Changes to a small helical binder against a DUF882 protein

The target is a DUF882 domain-containing protein from Myxococcota, and the sequence used may be a single domain of it.

Target sequence: MLLYDENAREEATLYLGRDGSADEANLAQAQRLFRCRRTHKDRAIARGTLAMLADIASRYPGKRIEYVSAYRATRDESRTSPHRGGRAIDFRIRGVSLIEIRDYLWTTYREVGIGWYPAEQYIHMDHRPGDKDIAWTFLRGSNVYHPSWADRARSKVRPTRAPGV

Starting binder: MIEEVRRLLDEIYRFAEENGILTEKMRRELESLKGINEFKDLLSIGIDVLIDHYPKIEDPAKKEGLAEKVFRLMKMQ

In silico complex, binder last:
Amino acid sequence: MLLYDENAREEATLYLGRDGSADEANLAQAQRLFRCRRTHKDRAIARGTLAMLADIASRYPGKRIEYVSAYRATRDESRTSPHRGGRAIDFRIRGVSLIEIRDYLWTTYREVGIGWYPAEQYIHMDHRPGDKDIAWTFLRGSNVYHPSWADRARSKVRPTRAPGV
Amino acid sequence: MIEEVRRLLDEIYRFAEENGILTEKMRRELESLKGINEFKDLLSIGIDVLIDHYPKIEDPAKKEGLAEKVFRLMKMQ
Repeated sequence: MLLYDENAREEATLYLGRDGSADEANLAQAQRLFRCRRTHKDRAIARGTLAMLADIASRYPGKRIEYVSAYRATRDESRTSPHRGGRAIDFRIRGVSLIEIRDYLWTTYREVGIGWYPAEQYIHMDHRPGDKDIAWTFLRGSNVYHPSWADRARSKVRPTRAPGV
Repeated sequence: MIEEVRRLLDEIYRFAEENGILTEKMRRELESLKGINEFKDLLSIGIDVLIDHYPKIEDPAKKEGLAEKVFRLMKMQ
């Protein structure tokens, strides 16, 4: 997949399996690319999160994934934040509707956090194994939980899966 | 109820028109909402329509004015 670091303004290539697996070189590269931008600390990114990323890349072949944030290791980051756990990636794909990405991830996966950031123009995705799904819209400095788009997207009875299975 | 959502959508329509941020596409999409009779569908589709146009607004004050009204819709969820 083609990645773009919005803050460093750098492109990179990452090769992931559909289940979020990769060789040692690509796992090391993912850890480097998704390092905390402010502290430069790195961490292994959760396989479930990498699986969702690989799935998104496969749906939009030839599109560059612009990531905004991933691992966060600052003092002000909440201890329970999926970003601190290496489980979250914030991203967009130019020319692809955030609404389409939002709804796809929410209908396809379980044990996830899906956040829509319309002002900042990105989607937050995280894998939270064993935890309840959570969806939100972020606007005017606040998370609005249980958004009607989440209920509408899942109103049809369809199979869902955990990432990386 | 659904009447409160319709009143707020009408207020947003007038705000967008008065501030010159109502595009032809946005107008058609907001007009199409009149055919929706389910409260949750009207609310969710209405919010999606408005937010999809949000990044296209250049003026920060008009952008914030739209965001405030959309936030009022979100509180009805």

The target site included Ile99, Arg102, Ser148 and Arg152 in helices, Trp116, Gln121, Thr137, Leu139 and Val144 in strands, and Pro118, Ala119, Arg140 and Pro147 in loops. The 77-residue binder faced it with its third and fourth helices and its final residue.

Every structure and effect on binding described here was computed, and none was measured. Each mutant was compared with its parent, the best design up to that point. Changed residues always belong to the binder.

The first mutant, with lysine in place of Ile45, alanine in place of Pro55 and serine in place of Ala67, ranked about level with the starting design, which remained the parent. The original residues had rested against the target's Arg152, Gln121 and Arg140, respectively. The mutant could not be placed reliably, so the tie said little about what these positions tolerate.

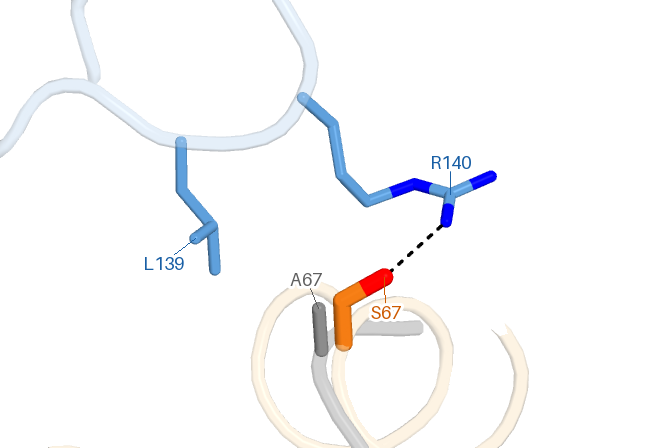
Serine in place of Ala67 near target Leu139 and Arg140, with the old side chain gray, the new one orange and target residues blue. Throughout, dashed lines are the polar contacts of just the one model drawn; the discussion ignores those that don't recur across predictions.

Leucine in place of Asp48, together with tryptophan in place of Ile51, was predicted to destabilize the complex. Asp48 had formed salt bridges with the target's Arg102 and Arg152, while Ile51 lay against its Trp116 and Pro118. The new pose was uncertain, but leucine cannot pair with arginine, and tryptophan may have been too bulky.

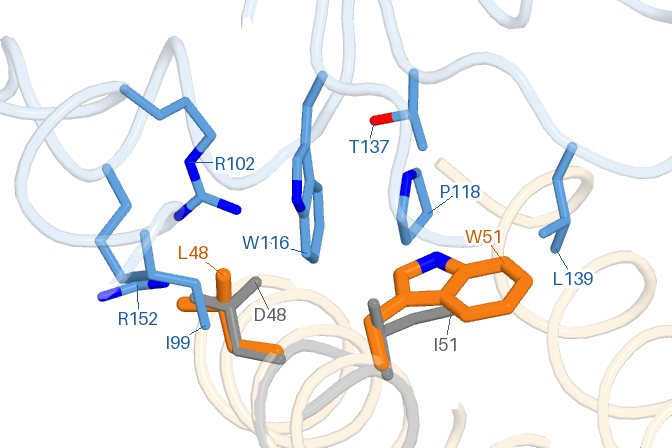
Leu48 and Trp51 overlaid on the parent's pose, with target Arg102, Trp116, Pro118 and Arg152.

With alanine in place of Ser44 and threonine in place of Tyr54, the binder ranked lower. Ser44 had hydrogen-bonded to the target's Arg152, and Tyr54 had covered its Ala119. No dependable pose emerged, though losing either the serine hydroxyl or the reach of the aromatic ring could have been costly.

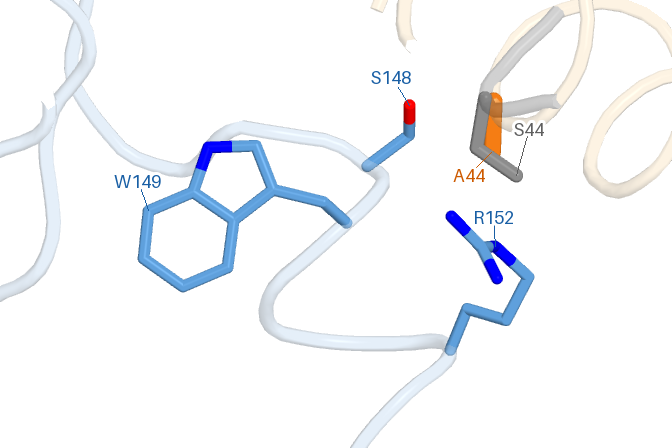
Ala44 overlaid on the parent's pose, with target Ser148, Trp149 and Arg152.

Tyrosine in place of both Ile45 and Asp48 was predicted to destabilize the complex. Both original residues had met the target's Arg152, and the mutant's position was unresolved. Tyrosine can stack against arginine, but here it probably made a poor substitute for the charge of Asp48, or the added rings crowded the site.

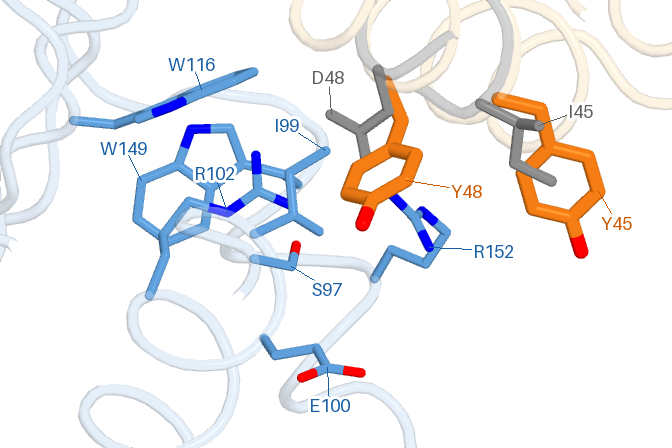
Tyr45 and Tyr48 overlaid on the parent's pose, with target Ile99, Arg102 and Arg152.

Aspartate in place of Asn37 and glutamate in place of Gln77 ranked higher, and both were carried forward. Loop position 37 made no lasting contact with the target in either form. Glu77 did what the glutamine had done, lying against the target's Pro147 and Ser148 and hydrogen-bonding to Ser148, including its backbone. These contacts did not explain the gain, although extra negative charge may have suited an arginine-rich site.

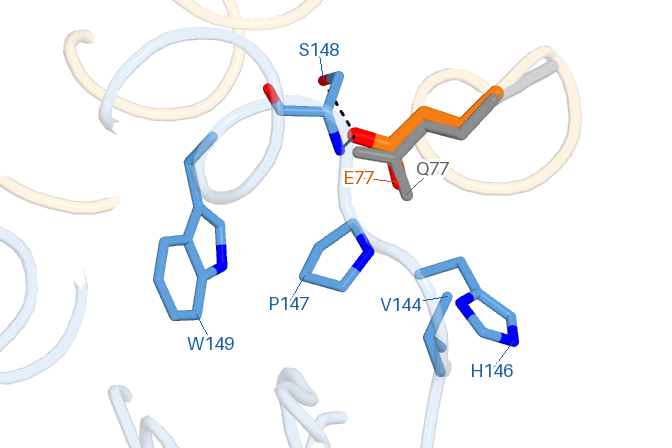
Glutamate in place of Gln77, with target His146, Pro147 and Ser148.

A mutant carrying aspartate in place of Ile51 and phenylalanine in place of Glu77 ranked far lower. Its pose was unreliable, but the old contacts suggested possible causes. Aspartate would put a charge against the target's largely nonpolar Trp116 and Pro118, and a phenylalanine side chain could offer no hydrogen bond to its Ser148.

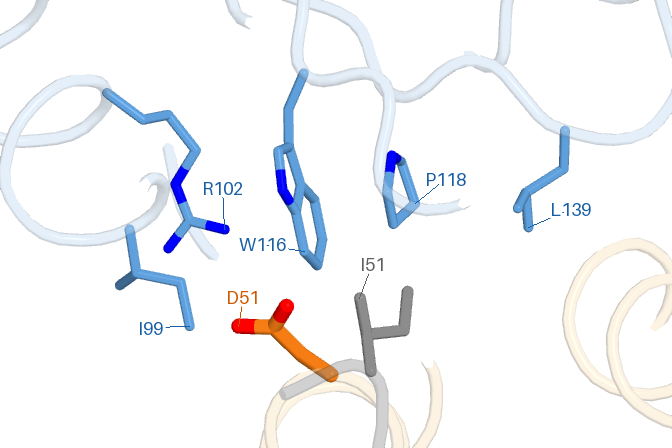
Aspartate in place of Ile51, with target Trp116, Pro118 and Leu139.

Alanine in place of Gly65 with lysine in place of Phe71 was predicted to destabilize the complex greatly. Gly65 had no persistent target contact, whereas Phe71, on the fourth helix, had leaned on the target's Arg140 and Ser142. Trading that ring for a positive charge beside an arginine seemed the likelier cause, though no trustworthy pose was available to show it.

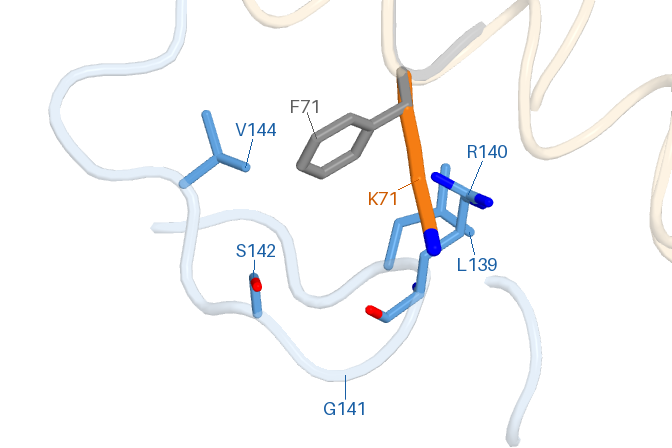
Lys71 overlaid on the parent's pose, with target Leu139, Arg140, Ser142 and Val144.

Proline in place of Phe71, as the only change, ranked far lower. The binder could no longer be positioned with confidence. Proline removed the ring that had met the target's Arg140 and Ser142, and because it lacks a backbone amide hydrogen, it may also have distorted the helix.

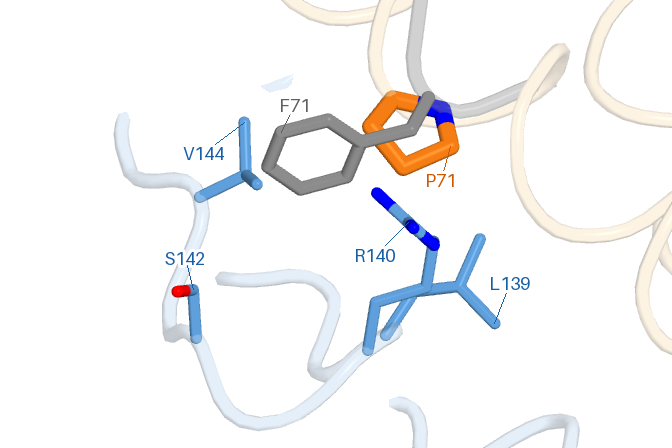
Pro71 overlaid on the parent's pose, with target Leu139, Arg140, Ser142 and Val144.

Tyrosine in place of Asp41, methionine in place of Ser44 and tryptophan in place of Ala67 were together predicted to destabilize the complex severely. Asp41 had grazed the target's Arg152, Ser44 had hydrogen-bonded to it, and Ala67 had sat against its Arg140. All the replacements were larger, so crowding was plausible, as was the loss of polar partners for Arg152. The pose was too uncertain to tell.

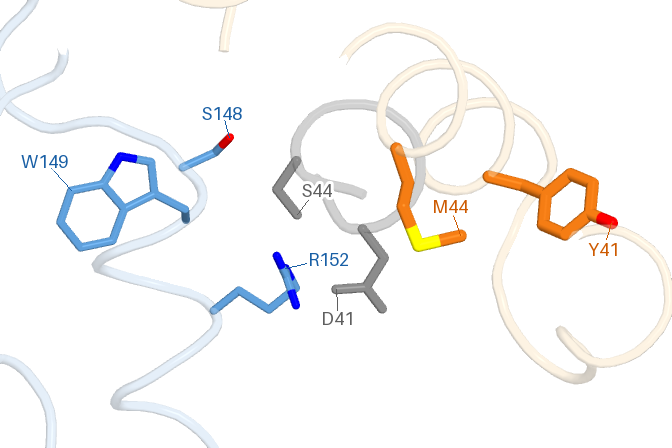
Tyr41 and Met44 overlaid on the parent's pose, with target Ser148, Trp149 and Arg152.

Alanine in place of both Ser32 and Gly65, with methionine in place of Ile45, was predicted to stabilize the complex, and this mutant became the parent. Met45 lay along the target's Arg152 as isoleucine had. Neither alanine made steady contact with the target, but alanine favors helices more than serine or glycine does and may have firmed up the second and fourth helices.

The binder also shifted. Its Ser44 gained a hydrogen bond to the target's Ser148, Ile51 reached Leu139, and Pro55 moved from Gln121 to Ala119, while Tyr54 left Ala119 and Ala67 left Arg140. No single change could be given the credit.

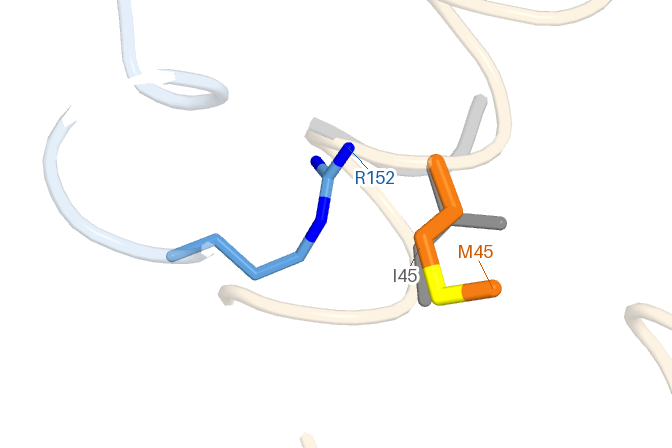
Methionine in place of Ile45, with target Arg152.

Lysine in place of Asp48, isoleucine in place of Met74 and tyrosine in place of Glu77 produced a mutant that ranked far lower. Its placement was doubtful. Lysine reversed a charge that had paired with the target's Arg102 and Arg152, making repulsion a reasonable suspect. The other changes may also have disturbed packing on the target's Leu139 and the hydrogen bond to its Ser148.

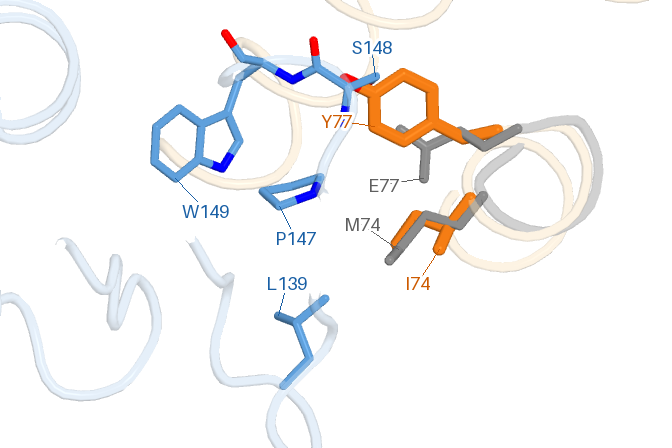
Ile74 and Tyr77 overlaid on the parent's pose, with target Leu139, Pro147 and Ser148.

Phenylalanine in place of Met74 left the ranking essentially unchanged and was not kept. Methionine had touched the target's Leu139, and the ring reached Trp116 and Thr137 as well. The binder shifted, bringing its Ile47 onto the target's Trp116, Asp52 into a hydrogen bond with Ser97, and Glu68 into a salt bridge with Arg140. However, its Ser44 lost the hydrogen bond to Ser148 and the packing on Arg152, and Ile51 left Leu139. Gains and losses apparently canceled.

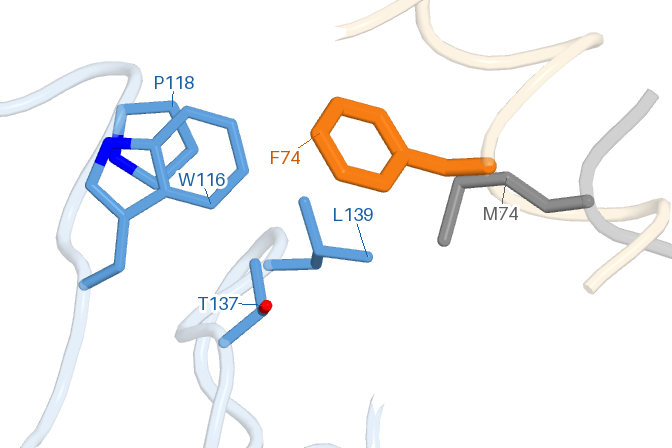
Phenylalanine in place of Met74, with target Trp116, Thr137 and Leu139.

Valine in place of Asp52 and arginine in place of Lys56 ranked far lower. Val52 still touched the target's Ile99, while Arg56 gave up the lysine's faint contact with Gln121. Elsewhere the binder's Tyr54 and Ala67 gained packing, but Ser44 lost its hydrogen bond to the target's Ser148 and Met74 left Leu139. These modest differences did not account for so large a drop. Removing an acid near a basic site, or putting valine into a helix, may have contributed.

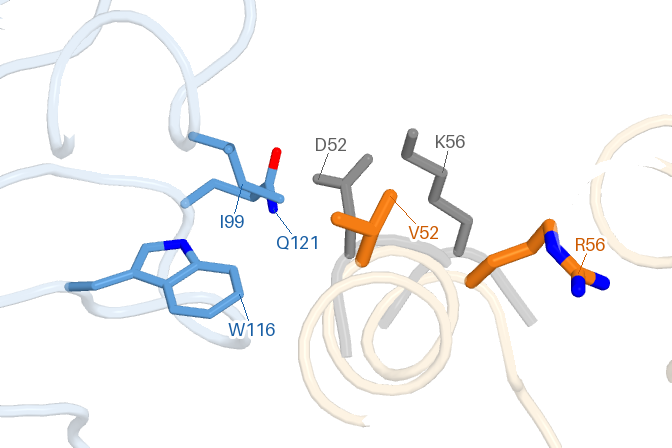
Valine in place of Asp52 and arginine in place of Lys56, with target Ile99, Trp116 and Gln121.

Valine in place of Met74 was predicted to leave the stability of the complex about the same, and the parent was retained. The shorter side chain only brushed the target's Leu139. With phenylalanine also tolerated, close packing at this position seemed to matter little.

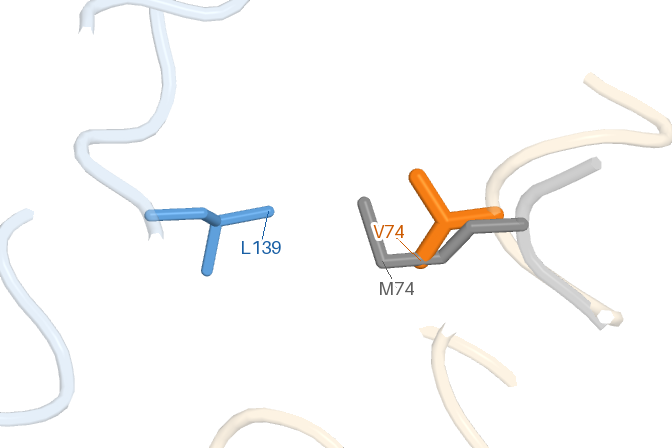
Valine in place of Met74, with target Leu139.

Serine in place of Phe71 was predicted to destabilize the complex markedly. In this parent the ring only skimmed the target's Arg140, and serine made similarly light contact with Arg140 and Leu139. Neighboring contacts rearranged, and the binder lost the Ser44 hydrogen bond to the target's Ser148 and the packing of Ile51 on Leu139. Phe71 evidently mattered more than its direct contacts implied, perhaps by supporting the binder's own helices.

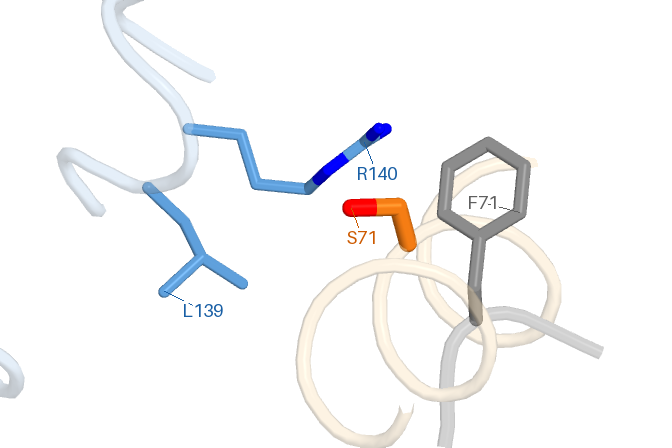
Serine in place of Phe71, with target Leu139 and Arg140.

The combination of serine in place of Glu64, aspartate in place of Glu68 and arginine in place of Met74 ranked far lower. Glu64 had formed a salt bridge with the target's Arg140, while Glu68 had no regular partner on the target. The resulting pose was unclear. Losing the salt bridge or placing a charge against the target's nonpolar Leu139 could each have been responsible.

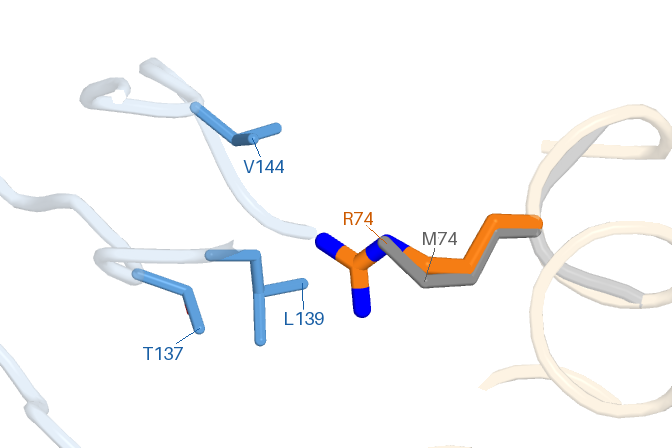
Arg74 overlaid on the parent's pose, with target Thr137, Leu139 and Val144.

Lysine in place of Phe71, this time alone, ranked far lower. Lys71 kept no stable contact with the target, and the binder's Ser44 stopped packing against the target's Ser148. Since uncharged serine and proline had also fared badly, loss of the large hydrophobic ring was a better common explanation than repulsion by Arg140.

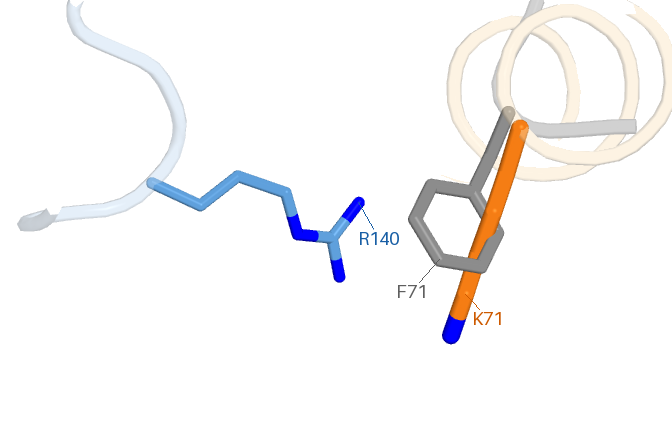
Lysine in place of Phe71, with target Arg140.

Leucine in place of Ile51 was predicted to stabilize the complex substantially and was kept. It met the same target residues as isoleucine: Trp116, Pro118 and Leu139. Nearby, the binder's Tyr54 settled onto the target's Ala119 and Leu139, and Pro55 returned from Ala119 to Gln121, although Ser44 lost its hydrogen bond to Ser148. Leucine branches farther from the backbone and is more comfortable in a helix, so it probably let this part of the third helix sit better on the hydrophobic patch.

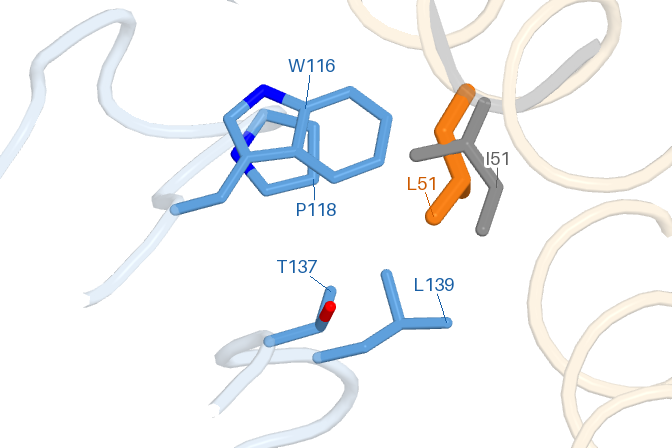
Leucine in place of Ile51, with target Trp116, Pro118, Thr137 and Leu139.

This mutant was the best design overall. It ranked far higher than the start and had a confidently predicted interface, carrying Ala32, Asp37, Met45, Leu51, Ala65 and Glu77.

Final binder: MIEEVRRLLDEIYRFAEENGILTEKMRRELEALKGIDEFKDLLSMGIDVLLDHYPKIEDPAKKEALAEKVFRLMKME

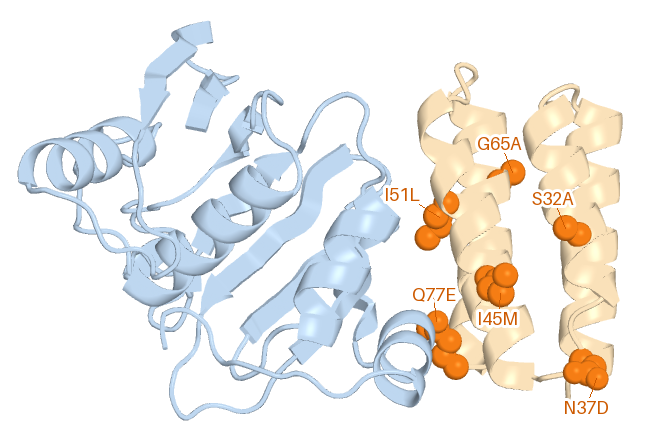
The final complex, with the target pale blue, the binder pale orange and side chains that differ from the start as orange spheres.

The predictions favored a hydrophobic center on the binder, with leucine at position 51 against the target's Trp116, Pro118 and Leu139, and phenylalanine at 71, which finally met Leu139, Arg140 and Val144. These preferences had the clearest support, since single changes tested them. Tyr54 added packing on the target's Ala119 and Leu139, while position 74 accepted methionine, phenylalanine or valine.

Around that center, the favored design matched charges, pairing binder Asp48 with target Arg102, Asp41 with Arg152, Glu64 with Arg140 and Lys40 with Asp151. It kept a small serine at 44 and a glutamate at 77 beside the target's Ser148, with Glu77 hydrogen-bonding to it. The predictions argued most firmly against lysine, serine or proline at 71. Less certainly, because the changes came in groups, they argued against removing the acids at 48, 52 or 64, putting charge at 51 or 74, and adding bulk at 44, 51, 67 or 77.